Interviewer: The target is an SGNH/GDSL hydrolase family protein from Enterobacterales: MIISLGTNDFVQYGSDEWLKYYSLVFQFIAEIQSENPLATIVWISPPHLKNPEHERYLIHTRHIIKHSAMLLNIHYLDINQPHILGTQWQSVIHNETVRTDDGIHITRKGGVRVIREVVKILNGQD

The starting binder is a nanobody, numbered sequentially along its chain: EVQLVESGGGLVQAGGSLRLSCVASGIDLRTNAIAWYRQPPGNERDWVATIYRDRILYADSVKGRFTVSRDNAKNTLYLQMNSLEPEDTATYYCWDIQKNIWGQGTLVTVSS

The predicted pose of the binder on its target:
């Protein structure tokens, strides 16, 4: 099972909404595991966005998702690595356009980089 | 009813140690995810550590200095804090992630 959620989840750090969001993410993963005890679950991290206002919120959104995944022992794939989509928002990596001009979406070539890593996880490549 | 109560805070010299306690009522620490957060004076709450069953996560700033443990017989979570620095000065809270319940906090002051 592959989850690619959280990219539009902009909650203020430390607010009541942020605390409720954390509880919901944790319980969402726990419910999926309860219904699918033998499934390999991969949560794909929210990509870096071009808009720095959105990016400030996403730091905390990624924190919630990553820590919930680690605590519940599911795979968290950080796609913001140099060999995938890079550690910062950038449209071109090694002469490939990996992000669209809207500053939000990933191109087909960007998606191939992500799927390559997902396949490694699904094939038991840790 | 359902609550978390922190204790063990106080004044300590830099390089010293303290052990904080988080006593749970109506919450099963064996099955619930409990986090330690701290709020430095005039700042937002910062994550310190989280325990869920056999898994413990630590913030980078406290790794190797702070240790979380659980005593199931006392339904109590501990935070052992060693090699304390002035930057560790804060009110420390425990938080149940699943029930969304905070304790009242315990103040730790680290003097230089």
């Amino acid at each position: 099972m592959i989850i690619s959620l959280g990219t539009n989840d902009f909650v203020q750090y430390g607010s009541d909404e942020w605390l409720k969001y954390y509880s919901l993410v944790f319980q969402f993963i726990a419910e999926i595991q309860s219904e699918n005890p033998l499934a390999t679950i991969v949560w794909i991290s929210p990509p870096h966005l071009k808009n720095p206002e959105h990016e400030r919120y996403l730091i905390h959104t990624r924190h919630i998702i990553k820590h919930s995944a680690m605590l519940l022992n599911i795979h968290y794939l950080d796609i913001n690595q140099p060999h995938i989509l890079g550690t910062q928002w950038q449209s071109v990596i090694h002469n490939e356009t990996v992000r669209t001009d809207d500053g939000i979406h990933i191109t087909r070539k960007g998606g191939v980089r992500v799927i390559r890593e997902v396949v490694k996880i699904l094939n038991g490549q840790d | 009813e359902v609550q978390l109560v922190e204790s063990g805070g106080g004044l300590v010299q830099a390089g010293g140690s303290l052990r904080l306690s988080c006593v749970a009522s109506g919450i099963d620490l064996r099955t619930n995810a409990i986090a330690w957060y701290r709020q430095p004076p005039g700042n937002e709450r910062d994550w310190v550590a989280t325990i869920y069953r056999d898994r413990i996560l630590y913030a980078d700033s406290v790794k190797g200095r702070f240790t979380v443990s659980r005593d199931n017989a006392k339904n109590t979570l501990y935070l052992q804090m060693n090699s304390l620095e002035p930057e560790d000065t804060a009110t420390y809270y425990c938080w149940d992630i699943q029930k969304n319940i905070w304790g009242q906090g315990t103040l730790v002051t680290v003097s230089s």

Designer: All the structures and binding changes here are computed predictions, not measurements.

Interviewer: The first step swaps the binder's glutamine 98 to asparagine, in CDR3. Gln98 rests against the target's Phe26. What outcome would you anticipate?

Designer: A predicted decline, so Gln98 stays. Asn98 still meets Phe26 and adds backbone hydrogen bonds to the target's Ser23 and Gln27, so the contacts don't explain the loss.

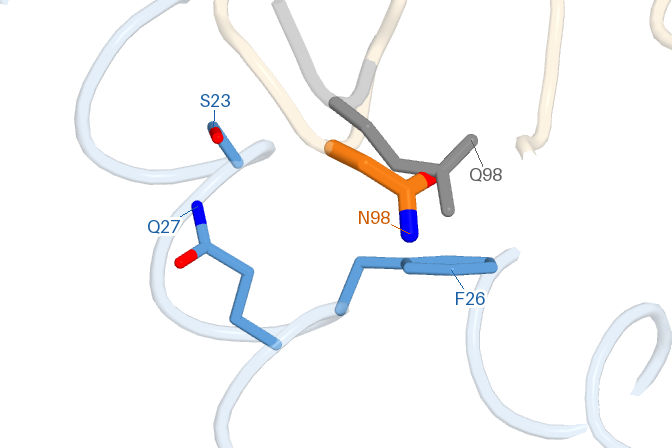
Glutamine 98 to asparagine, with the old side chain gray, the new one orange, and target Ser23, Phe26 and Gln27 blue. Here and below, any dashes link polar atoms that lie close in one sampled model; the description keeps to bonds found in a majority of the models.

Interviewer: In CDR2, Tyr52 lies against the target's Phe26, Leu71 and Leu72. Does swapping tyrosine 52 to phenylalanine make binding tighter or looser?

Designer: It is predicted to be about equally tight, and the swap isn't kept. Phe52 reaches the same three hydrophobic residues, which suggests that the ring does the work and the hydroxyl adds little.

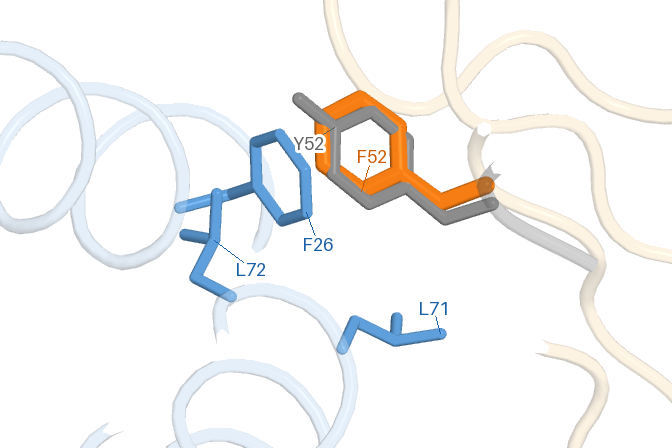
Tyrosine 52 to phenylalanine, beside target Phe26, Leu71 and Leu72.

Interviewer: Ala33, in CDR1, also touches the target's Phe26. Predict the effect of alanine 33 to leucine on complex formation.

Designer: It is predicted to be disfavored, so alanine remains. Leu33 still touches Phe26, but the binder's Ile97 loses both its contact with that ring and its backbone hydrogen bond to the target's Ser23. The extra bulk may nudge CDR3 out of place.

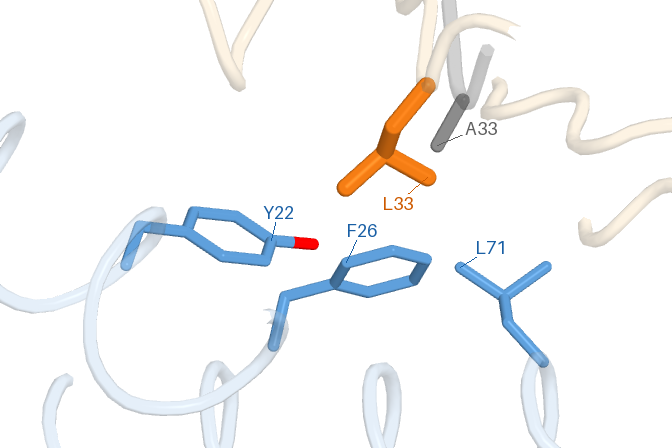
Alanine 33 to leucine, with target Tyr22, Phe26 and Leu71.

Interviewer: Arg55 in CDR2 contacts the target's Leu71 and Asn73, hydrogen bonding to the latter. Will arginine 55 to asparagine let the binder engage more strongly?

Designer: Yes, more strongly in the model, and this becomes the parent sequence. Asn55 keeps the Leu71 contact and the Asn73 bond, and adds a hydrogen bond to Leu71's backbone. A short side chain may fit this helix end more easily than long, flexible arginine.

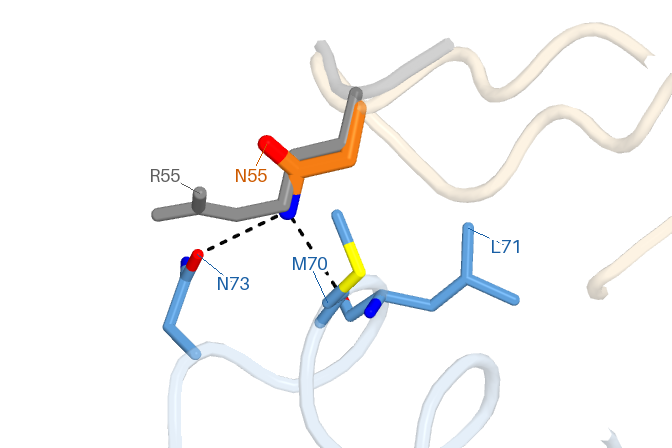
Arginine 55 to asparagine, near target Met70, Leu71 and Asn73.

Interviewer: Trp95 in CDR3 leans on the target's Leu19 and Tyr22. Say whether tryptophan 95 to methionine hurts or helps binding.

Designer: It hurts, by the prediction, and is dropped. Met95 finds no lasting contact with the target, although the binder's Tyr37 now reaches Leu19. Methionine is hydrophobic, but perhaps too flexible to settle against this helix.

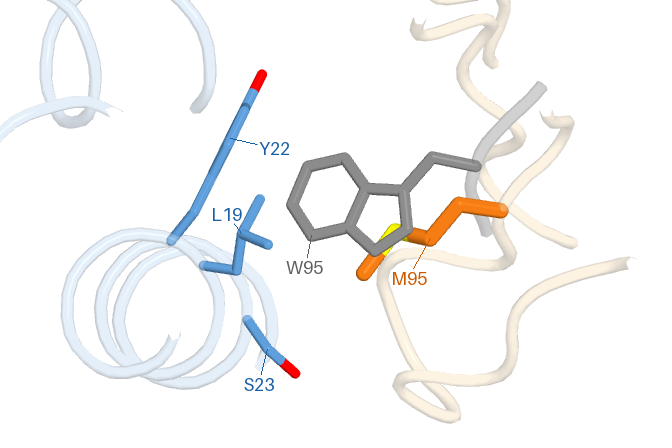
Tryptophan 95 to methionine, with target Leu19, Tyr22 and Ser23.

Interviewer: This step pairs tyrosine 52 to isoleucine with leucine 57 to methionine, both in CDR2. Tyr52 covers the target's Phe26, Leu71 and Leu72, and Leu57 its His67, Met70 and Leu71. Could the pair boost binding?

Designer: No, it is expected to reduce binding sharply, and the parent sequence stands. The binder can no longer be placed reliably on the target. Both swaps reshape the surface facing Leu71, which may spoil the fit, but neither can be blamed alone.

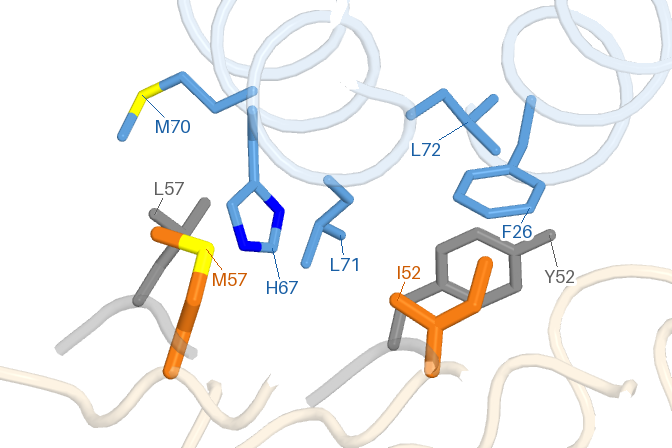
Tyrosine 52 to isoleucine and leucine 57 to methionine, with target Phe26, His67, Met70, Leu71 and Leu72.

Interviewer: Now tyrosine 52 to phenylalanine comes with asparagine 100 to glutamine. Tyr52 sits on that same patch, while Asn100 in CDR3 only grazes the target's Leu19, Lys20 and Ser23. What would you anticipate?

Designer: A predicted improvement, and both swaps join Asn55 in the parent sequence. Phe52 keeps the ring's contacts, and Gln100 settles against Ser23. In the binder's framework, Tyr37 trades packing against the target's Trp18 for a hydrogen bond to it and reaches Leu19, while Asp46 replaces Arg45 in bonding to the target's Tyr13. The binder's Trp95 loses the target's Tyr22. Since Phe52 alone makes little difference earlier, Gln100 may contribute, but no step isolates it.

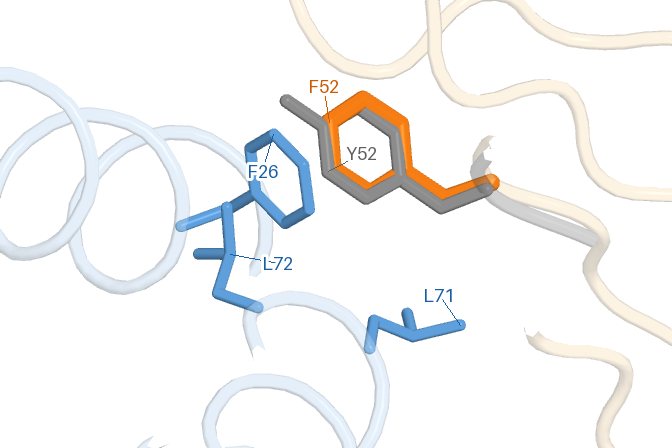
Tyrosine 52 to phenylalanine, against target Phe26, Leu71 and Leu72.

Interviewer: The binder's Leu57 spans the target's His67, Met70 and Leu71. With leucine 57 to asparagine, does it bind less or more tightly than the parent sequence?

Designer: Far less tightly, as modelled, so leucine stays. Asn57 hydrogen bonds to the backbone of His67 and still touches Met70 and Leu71, but the framework's bonds to the target's Trp18 and Tyr13 disappear. A polar amide is probably a poor cover for this largely nonpolar surface.

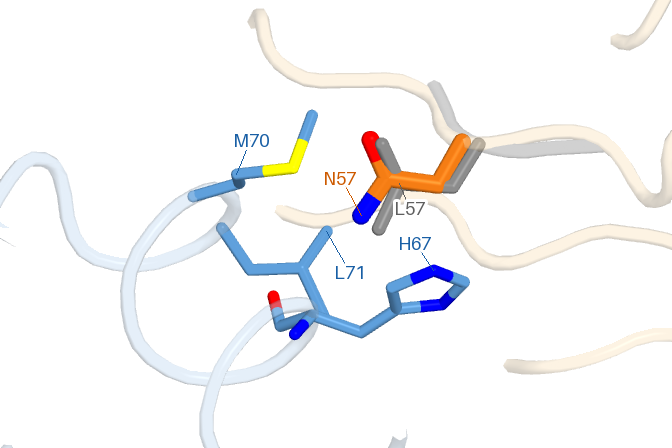
Leucine 57 to asparagine, with target His67, Met70 and Leu71.

Interviewer: Ile97 in CDR3 meets the target's Tyr22, Ser23 and Phe26, with a backbone hydrogen bond to Ser23. Predict how isoleucine 97 to valine affects complex formation.

Designer: It is predicted to be essentially unaffected, and Ile97 is retained. Val97 gives up the packing against Ser23 but keeps the bond and both aromatic neighbors, so isoleucine's extra carbon seems dispensable.

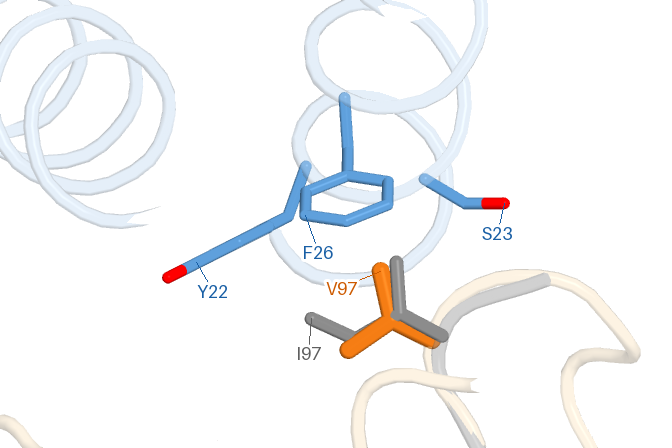
Isoleucine 97 to valine, beside target Tyr22, Ser23 and Phe26.

Interviewer: The binder's Asn55 now touches the target's Leu71 and hydrogen bonds to Asn73 and the backbones of Met70 and Leu71. Will asparagine 55 to isoleucine make it engage more strongly?

Designer: No, about as strongly in the prediction, so Asn55 stays. Ile55 keeps only the Leu71 contact. Nonpolar packing may offset the lost hydrogen bonds, or asparagine's advantage over arginine may owe more to its smaller size or lack of charge.

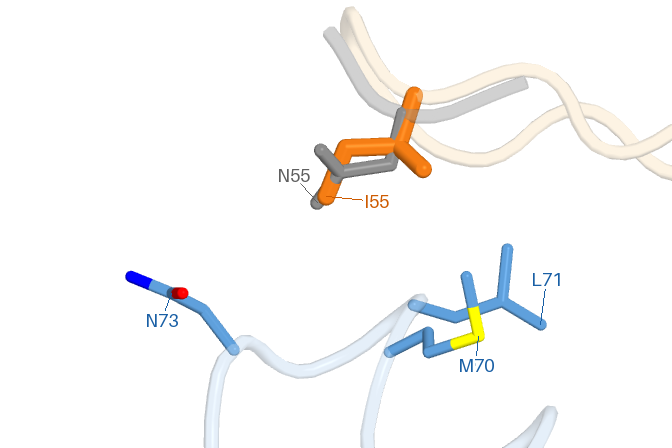
Asparagine 55 to isoleucine, near target Met70, Leu71 and Asn73.

Interviewer: The binder's Gln100 rests on the target's Ser23. Does glutamine 100 to isoleucine hurt or help?

Designer: Neither, as computed, and it isn't adopted. Ile100 touches the target's Lys20 as well as Ser23, and the binder's Tyr37, Arg45 and Trp95 return to their starting contacts. Apparently neither the amide nor the rearranged framework bonds are essential.

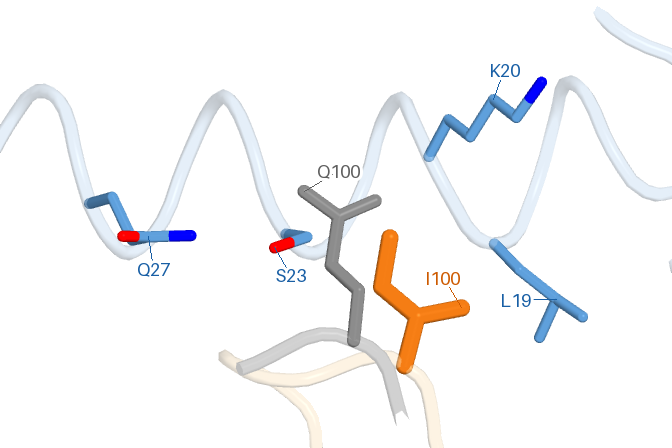
Glutamine 100 to isoleucine, with target Leu19, Lys20, Ser23 and Gln27.

Interviewer: Back to the binder's Leu57, on the target's His67, Met70 and Leu71. Could leucine 57 to phenylalanine boost binding?

Designer: No, predicted binding falls steeply, and leucine is kept. Phe57 holds Met70 and Leu71 but loses His67. With asparagine also faring badly, the site seems to need leucine's shape as well as its hydrophobicity.

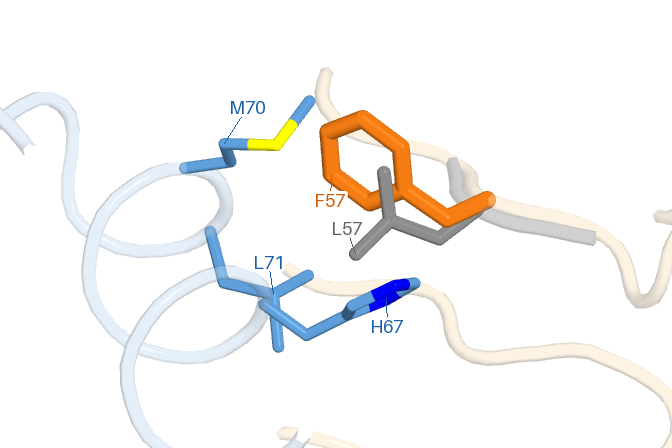
Leucine 57 to phenylalanine, with target His67, Met70 and Leu71.

Interviewer: Suppose leucine 57 to phenylalanine is combined with phenylalanine 52 to serine. Between them, the old residues cover the target's Phe26, His67, Met70, Leu71 and Leu72. What would you anticipate?

Designer: A large predicted decline, so neither is carried forward. No dependable bound arrangement emerges. Serine is probably too small and polar to replace the ring, but Phe57 is already very costly alone, so serine's share is unclear.

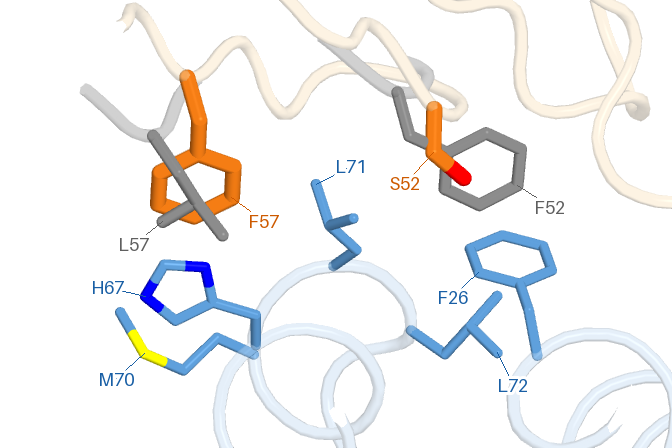
Phenylalanine 52 to serine and leucine 57 to phenylalanine, with target Phe26, His67, Met70, Leu71 and Leu72.

Interviewer: Take leucine 57 to asparagine with isoleucine 97 to leucine. Leu57 faces His67, Met70 and Leu71 on one target helix, and Ile97 faces Tyr22, Ser23 and Phe26 on another. Is binding tighter or looser?

Designer: Much looser in the model, and the pair is discarded. Leu97 preserves isoleucine's contacts. Asn57 hydrogen bonds to His67 but leaves Met70, and the binder's Asn55 loses its bond to Met70's backbone. Asn57 is the likelier cause, given its large penalty alone.

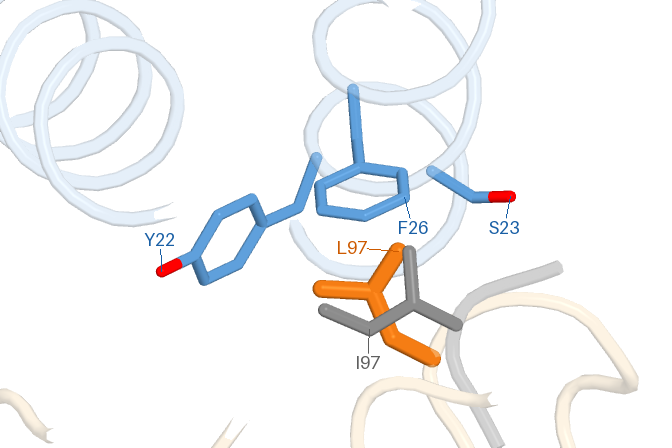
Isoleucine 97 to leucine, beside target Tyr22, Ser23 and Phe26.

Interviewer: The binder's Ala33 and Phe52 share the target's Phe26, and Phe52 also meets Leu71 and Leu72. Predict complex formation with alanine 33 to lysine plus phenylalanine 52 to histidine.

Designer: It is predicted to be strongly disfavored, leaving the parent sequence unchanged. The binder's placement is too uncertain to read contacts from. A long, charged side chain and a more polar ring plausibly suit this hydrophobic patch poorly, though their effects can't be separated.

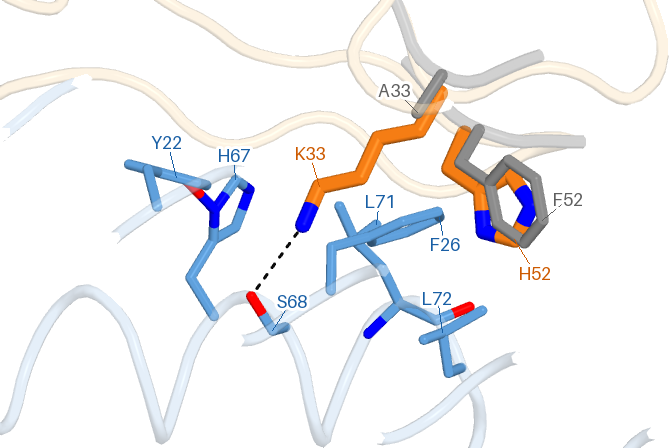
Alanine 33 to lysine and phenylalanine 52 to histidine, with target Tyr22, Phe26, His67, Ser68, Leu71 and Leu72.

Interviewer: In the parent sequence, Trp95 leans only on the target's Leu19. Will tryptophan 95 to leucine let the binder engage more strongly?

Designer: Yes, the prediction is stronger binding, and the swap is kept. Leu95 reaches the target's Trp18 as well as Leu19. The binder's Gln98 gains a backbone hydrogen bond to the target's Ser23, while framework residues Tyr37 and Arg45 resume their starting contacts and Asp46 loses its bond. Compact, branched leucine probably fits here better than bulky tryptophan or flexible methionine.

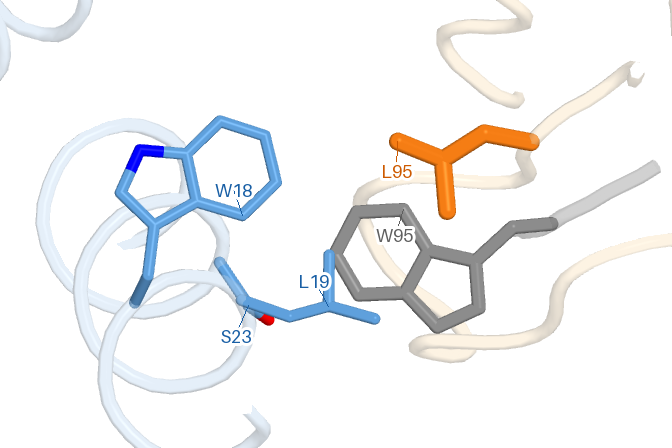
Tryptophan 95 to leucine, with target Trp18, Leu19 and Ser23.

Interviewer: Which design comes out best overall?

Designer: The one combining arginine 55 to asparagine, tyrosine 52 to phenylalanine, asparagine 100 to glutamine and tryptophan 95 to leucine. It is predicted to bind far better than the start, with a confidently modelled interface: EVQLVESGGGLVQAGGSLRLSCVASGIDLRTNAIAWYRQPPGNERDWVATIFRDNILYADSVKGRFTVSRDNAKNTLYLQMNSLEPEDTATYYCLDIQKQIWGQGTLVTVSS

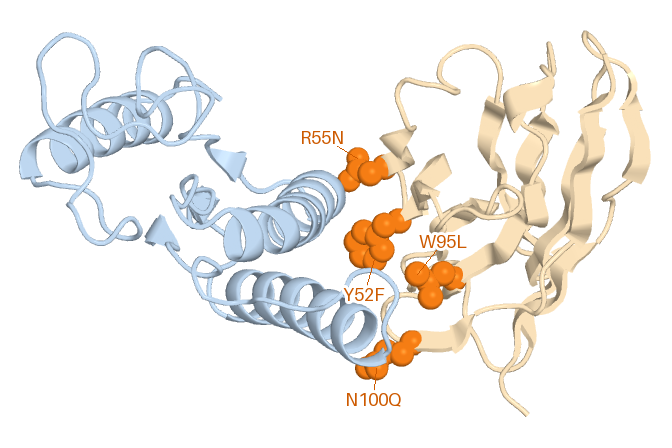
The final complex, with the target pale blue, the binder pale orange and the changed side chains as orange spheres.

Interviewer: So what does this target want from a binder?

Designer: The predictions favor closely fitted hydrophobic side chains against its helices. In CDR2, that means phenylalanine or tyrosine at 52, over the target's Phe26, Leu71 and Leu72, and leucine at 57, over His67, Met70 and Leu71. In CDR3, it means leucine at 95, against the target's Trp18 and Leu19, and isoleucine or valine at 97, against Tyr22. The framework's Tyr37, Arg45 and Trp47 add contacts, though no swap probes them.

Elsewhere in the binder, the predictions favor small alanine at 33 and glutamine over asparagine at 98, and they accept asparagine or isoleucine at 55 and glutamine or isoleucine at 100. They argue against bulk at 33, methionine at 95 and a polar or aromatic residue at 57, where even added hydrogen bonds don't make up for losing leucine.